# Fitting a nanobody to a BON domain-containing protein

We started with a 125-residue nanobody, its three binding loops set against the helices and loops of a BON domain-containing protein from Streptomycetaceae. Every structure and outcome here was computed, and none was checked by experiment.

The target, possibly one domain of the full protein: MADETGRLAGIVSRSDLLKPFLRRDSAIRDEIAHDVLVGTMRLAPDAISVSVAEGVVNLTGHVDERADIPVIVRLCRWVDGVVALHESINYTYDNLALDVEQPR

The starting nanobody: QVQLQESGGGLVQPGGSLRLSCAASGFTGFPAIMGWFRQAPGKEREFVAASYLLDGSTNYADSVKGRFTISTDNAKNTVYLQMNSLNSGDTAVYYCAAKGLTYDSGRGRRYTDYWGQGTQVTVSS

Backbone model:
């Protein structure tokens, strides 16, 4: 019996749960909330609410700058397991325009 | 380190076509807007076209509507400008521009407009 090997790794229980190509919705939500929204975008933890169901991401909340919205959406679509994304994010300042400054 | 690299400029006869490309690299995030401006000798820089990367919506200067088309390859952070029915008034240095996120240890994050070095388009017979 491979009891020591199974007991050593907890591998039996981990093997029972592991599907190499499947991601749980909670893992997707946590990556978006932690790595994307807080880590990369440096938003407050409560700025955007994230829900995930069967790989479908829903984002709701508020950002200060409108330009955050397309960046958030694009970064979230790159997260493994995301199959669709919907957003209802409001903004305070509309900075979604290019400034007419002279080239350097 | 953020860089914008234009390509596709050159000499073309009136009525001809050119396609400009601009590849964005070095972003820690993705650009929210990419677009094109141009500056002819002795004139002020003017807006040409912009593409909003979220929904692909576009905006054009009146002088180029119907002749120029902006498009994007979102997977490559690349924007294109297809220029058709060119005339001498289109002779200029064309600059790629993008609005993207930057991080400053003293200020945190902010959006900055980035500019390419420019590519010359010359329309002459």
């Amino acid at each position: 019996m491979a009891d020591e090997t199974g007991r050593l790794a907890g591998i039996v229980s981990r093997s029972d749960l592991l599907k190499p190509f499947l991601r749980r919705d909670s893992a997707i939500r946590d990556e978006i909330a932690h790595d994307v929204l807080v880590g990369t975008m440096r938003l407050a933890p409560d700025a955007i609410s994230v829900s995930v169901a069967e790989g479908v991401v829903n984002l709701t909340g508020h950002v200060d700058e409108r330009a955050d919205i397309p960046v958030i959406v694009r970064l979230c679509r790159w997260v493994d397991g995301v199959v669709a994304l919907h957003e209802s994010i409001n903004y305070t300042y509309d900075n979604l325009a290019l400034d007419v400054e002279q080239p350097r | 380190q953020v860089q914008l690299q234009e390509s596709g400029g050159g000499l073309v006869q009136p009525g001809g076509s050119l396609r400009l490309s601009c590849a964005a690299s070095g972003f820690t995030g993705f650009p929210a807007i990419m677009g094109w401006f141009r500056q002819a000798p002795g004139k002020e820089r003017e807006f040409v076209a912009a593409s909003y990367l979220l929904d692909g919506s576009t905006n054009y200067a009146d002088s180029v509507k119907g002749r120029f088309t902006i498009s994007t390859d979102n997977a490559k952070n690349t924007v294109y400008l297809q220029m058709n029915s060119l005339n001498s008034g289109d002779t200029a240095v064309y600059y790629c521009a993008a609005k993207g996120l930057t991080y400053d240890s003293g200020r945190g994050r902010r959006y900055t407009d980035y500019w390419g070095q420019g590519t010359q388009v010359t329309v002459s017979s």

Numbering runs sequentially along each chain, with no antibody scheme, and residues are the binder's unless I call them the target's.

In CDR1, F30 and A32 rested on a target helix, joined by L54 from CDR2. I33, F37, Y52 and A97 lined the target loop running from L96 to V100. CDR3 also reached the target's T40 to R42 stretch and an acidic patch around target D68. Each candidate was compared with the baseline, meaning the best design up to that point.

## CDR1 and the target helix

The first candidate, A32N, replaced an alanine that touched target A67. Introduced into the binder, it gave a predicted affinity that was compromised. No reliable pose emerged, so I can only suggest that asparagine was too large or too polar for the spot.

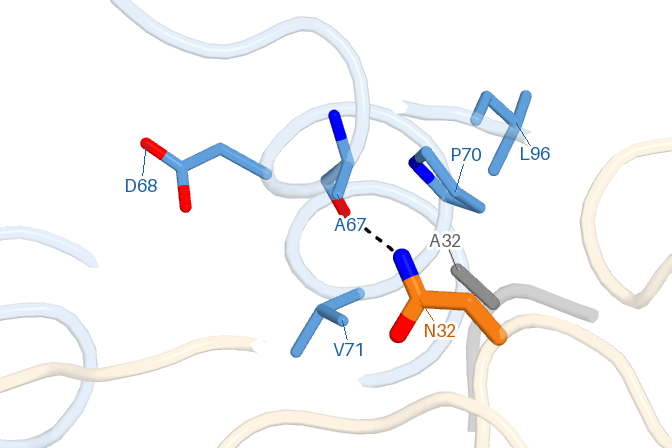
A32N near target A67, P70 and L96, with the old side chain gray, the new one orange and target residues blue. Throughout, dashed lines are the polar contacts of just the one model drawn; some don't hold up in repeat predictions, and the text doesn't count them.

A32R put a long, charged arginine in place of that same alanine. What it did to predicted binding was weaken it severely. The pose was again uncertain, though crowding against the helix seemed plausible.

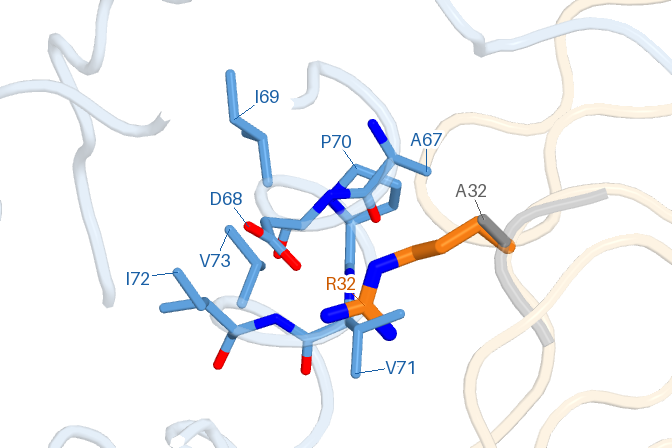
A32R, laid onto the earlier design's pose, beside target A67 through V73.

F30L swapped out a ring that lay against target R74 and W78. It rendered the modelled binder less potent. There were no dependable contacts to inspect, but leucine may have been a poor substitute for a flat aromatic face.

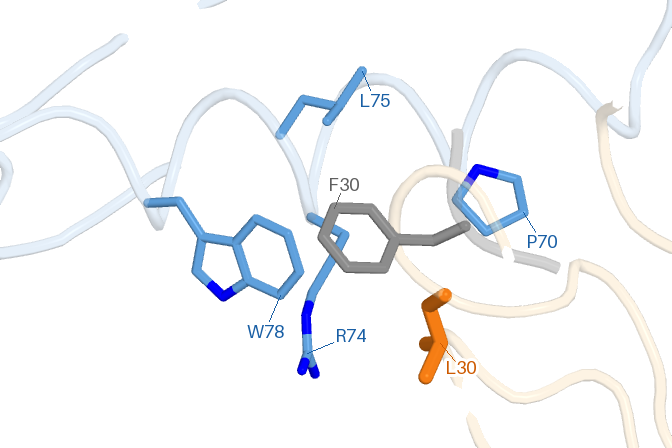
F30L with target P70, R74, L75 and W78.

## CDR3 at the acidic patch

Y111D replaced a tyrosine that nestled against target E65, A67 and D68, hydrogen bonding to the backbone of the latter two and to the D68 side chain. Bottom line: far poorer predicted binding. The binder could not be placed with confidence, but removing a ring and adding negative charge beside acidic residues could both have hurt.

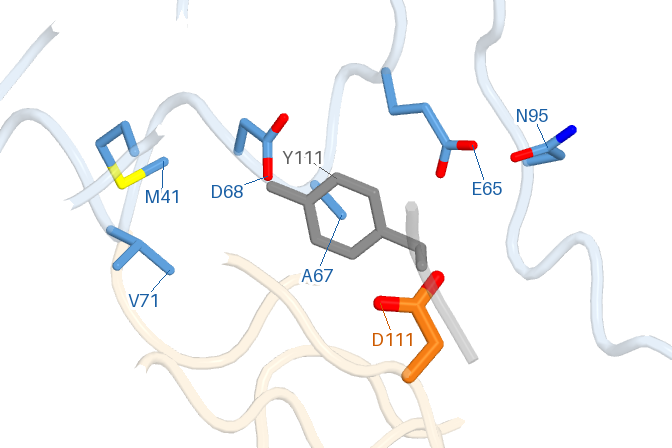
Y111D with target E65, A67 and D68.

## Along the target's L96 to V100 loop

Y52V shortened a CDR2 side chain that leaned on target L96. So here was the deal with this candidate: it was predicted to bind better, and it became the baseline. Valine kept the contact with target L96, while F30 gained one with target V71. Perhaps the smaller side chain let the neighboring loop settle against the helix.

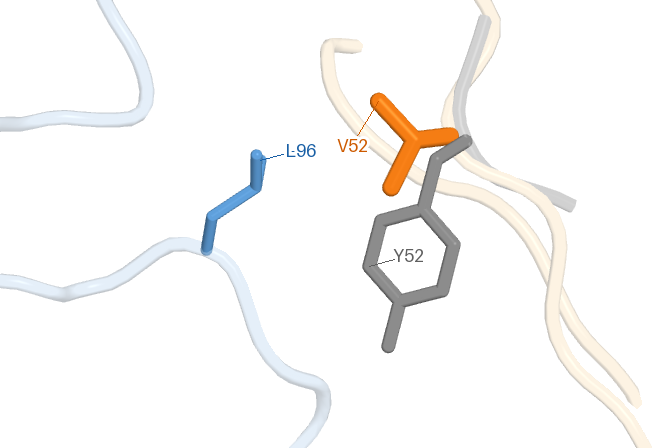
Y52V beside target L96.

Next, D113Q changed a CDR3 aspartate that hydrogen bonded to the backbone of target D99. There was reason to expect stronger binding from this swap, and it was carried forward with Y52V. Glutamine kept that bond and lay against target L98 and D99. K99 gained a salt bridge to target D99 and traded its packing against target N95 for a backbone hydrogen bond, while V52 reached target P70. Removing a negative charge near target D99 probably eased repulsion and freed K99 to pair with it.

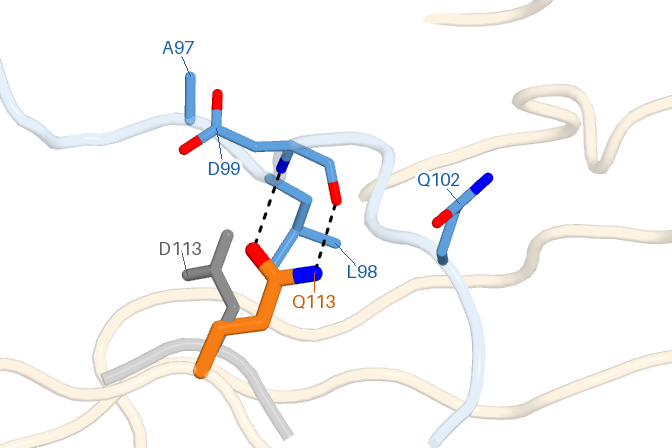
D113Q with target A97, L98, D99 and Q102.

V52Y put the tyrosine back, where valine now touched target P70 and L96. Introduced into this baseline, it lowered the predicted affinity, so valine stayed. Tyrosine touched only target L96, although A32 picked up target P70. With either residue at 113, then, the compact side chain seemed to fit better.

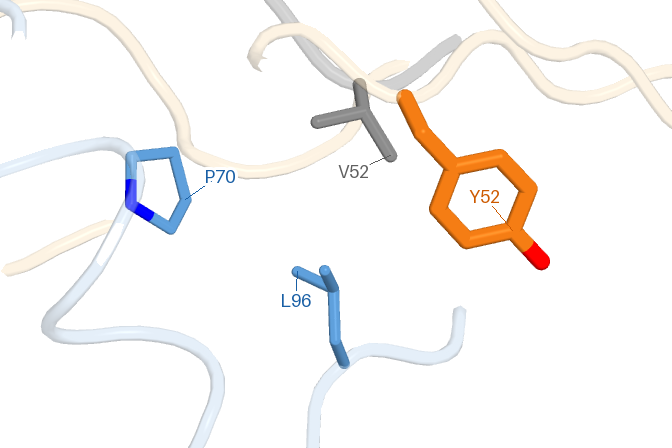
V52Y with target P70 and L96.

## The edges of CDR1 and CDR2

G29Y added a ring where glycine only grazed target L75. What it did to predicted binding was leave it about as it was, and glycine stayed. The tyrosine touched target T40 and L75 and hydrogen bonded to that threonine. R107 and R109 gained contacts around target R42, but A32 lost target A67, so gains and losses may have cancelled.

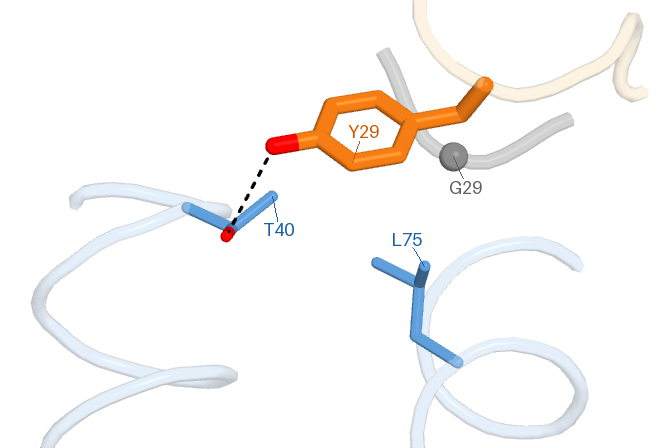
G29Y with target T40 and L75.

L54Y replaced a leucine resting on target P70 and V73. It rendered the modelled binder neither more nor less potent, and was not kept. Tyrosine held those contacts, added target R74 and made a backbone hydrogen bond with target R77. Apparently leucine already supplied most of what this surface rewarded.

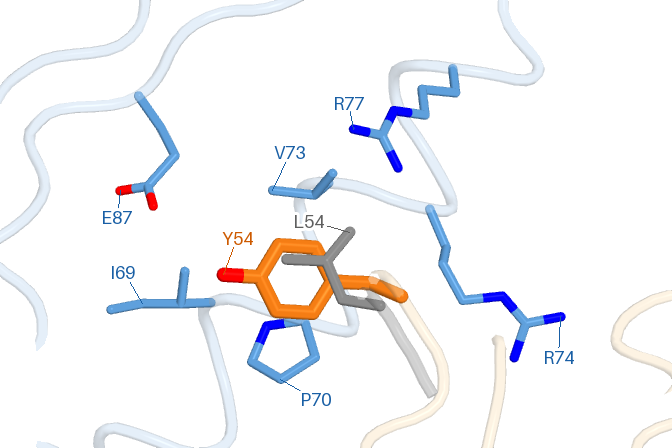
L54Y with target P70, V73, R74 and R77.

## CDR3 beside target R42

Y103E removed a tyrosine that lay against target R42 and hydrogen bonded to the backbone of target T40. Bottom line on this swap: poorer computed binding. Glutamate exchanged those contacts for a salt bridge to target R42, and R109 gained packing against target M41 and R42. A salt bridge need not repay the cost of stripping water from a charged group, and perhaps this one did not.

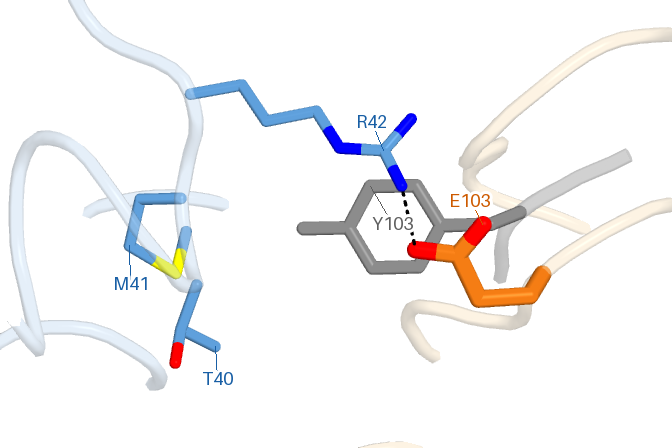
Y103E with target T40, M41 and R42.

Y103K gave the same position the opposite charge. Here the deal was that predicted binding stayed about the same, so the baseline kept its tyrosine. Lysine found no lasting partner, and V52 lost target P70. Meanwhile, R110 took over from R109 in bonding to the backbone of target M41 and pairing with target D68. That rearrangement may have compensated, but the contacts did not really explain why lysine fared better than glutamate.

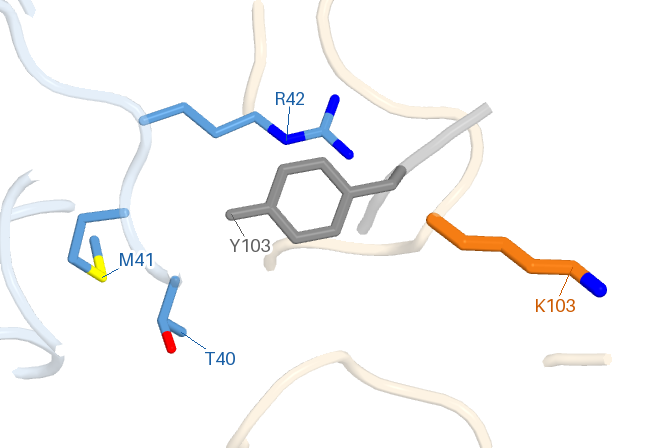
Y103K with target T40, M41 and R42.

## The base of CDR3

A97Y enlarged a binder alanine that sat against target L98. There was reason to expect much weaker binding from this candidate. No trustworthy pose came out of it, and my guess is that the ring filled the space target L98 needed.

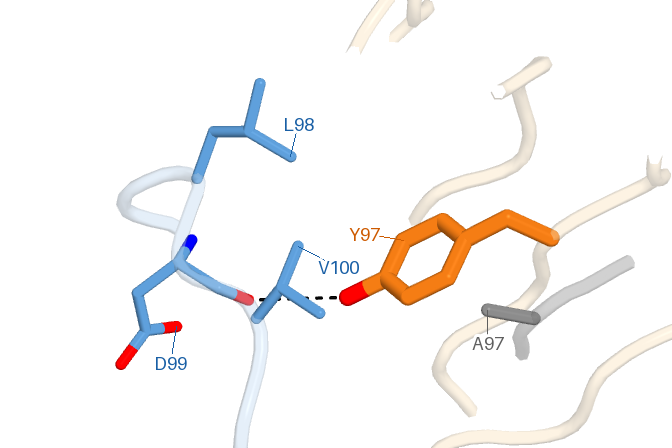
Binder swap A97Y with target L98, D99 and V100.

## Back to CDR1 on the helix

F30D put an acid in place of the ring lying on target R74 and W78. Once introduced, it compromised the predicted affinity. Aspartate still touched target R74 and formed a salt bridge with it, but lost target W78, and A32 came away from target A67. Taken with the leucine result, this suggested that the aromatic ring was worth more than either a smaller hydrophobe or a matching charge.

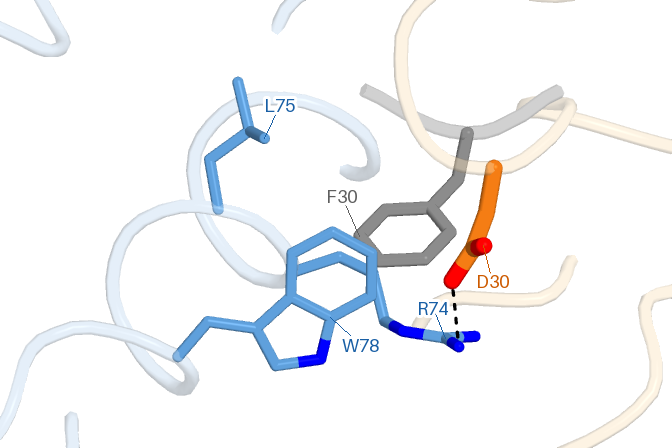
F30D with target R74, L75 and W78.

A32W set the largest side chain where alanine met target A67. What that did to modelled binding was weaken it sharply. Tryptophan itself touched target A67 and L96, but look at its neighbors: I33 lost target L96, V52 lost target P70, and L54 lost target V73. It probably acted as a wedge.

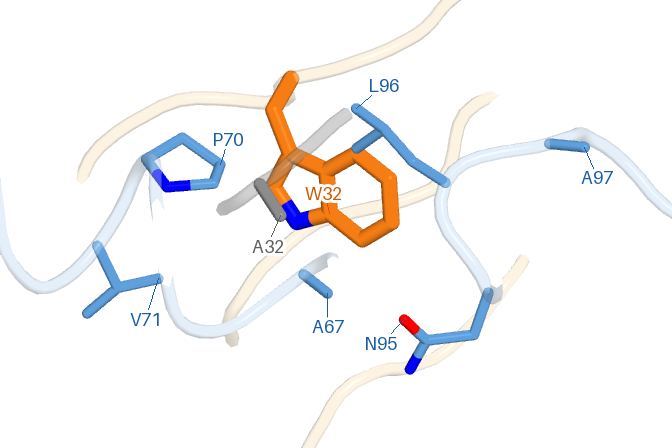
A32W with target A67, P70, V71 and L96.

Then A32N came up again, now replacing the alanine on target A67 in the Y52V+D113Q baseline. It rendered the binder far less potent in the prediction. This time there was a pose to read: asparagine hydrogen bonded to the backbone of target A67 and touched target L96, while V52 lost target P70. Polar, charged and aromatic replacements had all fared worse, which pointed to size as the shared problem.

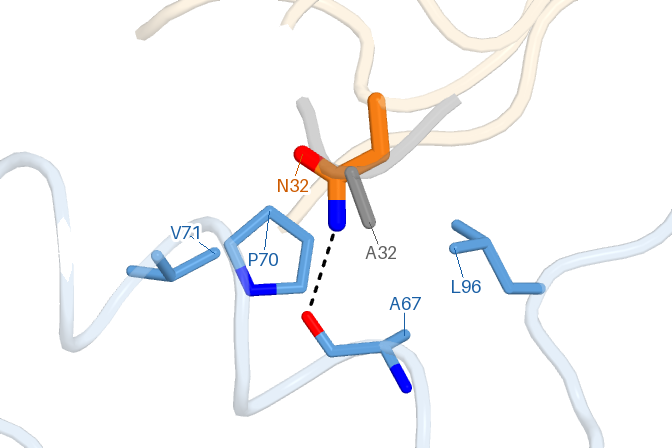
A32N with target A67, P70, V71 and L96.

## Back to the acidic patch

Y111W replaced the tyrosine that covered target E65, A67 and D68 and hydrogen bonded to the latter two. Bottom line on Y111W: improved predicted binding, and a new baseline. Tryptophan gave up the backbone hydrogen bonds but kept the packing and the side-chain bond to target D68, and it extended to target V71. Elsewhere, T28 gained target T40, L54 gained target R74, and R109 gained target R42. Given how aspartate had fared, a broad ring that could donate a hydrogen bond seemed to suit this patch.

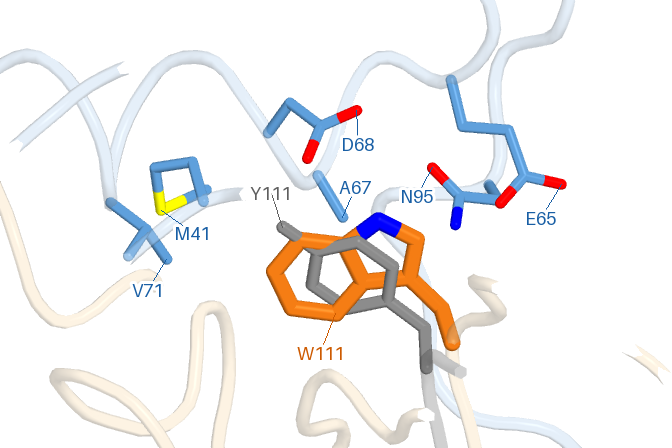
Y111W with target E65, A67, D68 and V71.

## The whole interface

The best design overall was Y52V+Y111W+D113Q. It was predicted to bind far better than the starting nanobody, with a confidently modelled interface.

Its sequence: QVQLQESGGGLVQPGGSLRLSCAASGFTGFPAIMGWFRQAPGKEREFVAASVLLDGSTNYADSVKGRFTISTDNAKNTVYLQMNSLNSGDTAVYYCAAKGLTYDSGRGRRWTQYWGQGTQVTVSS

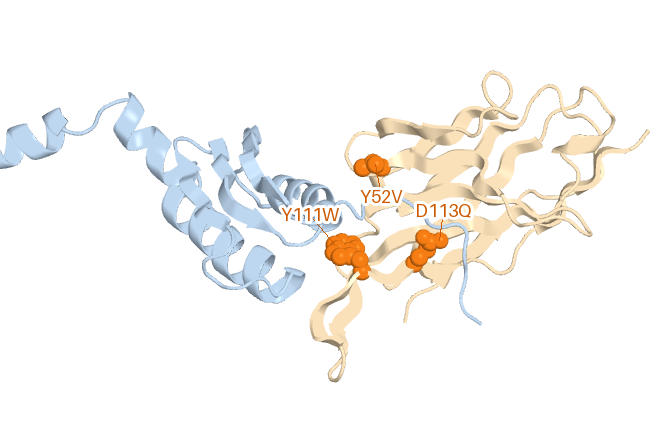
The final complex, with the target pale blue, the binder pale orange and the side chains of Y52V+Y111W+D113Q as orange spheres.

So what did this target want? Along its helix, the predictions favored an aromatic F30, a tiny A32 and a hydrophobic residue at 54, either leucine or tyrosine. At its acidic patch they favored tryptophan at 111, with a nearby binder arginine pairing with target D68. Along its L96 to V100 loop, where I33 and F37 supplied packing but were never varied, they favored a compact V52, a small A97 and a neutral Q113, with K99 bridging to target D99. Position 103 accepted tyrosine or lysine.

The predictions argued against bulk at 32, 52 and 97, and against acidic side chains at 30, 103, 111 and 113, even where a salt bridge formed. They also gave little reason to value a new contact without checking what happened to its neighbors.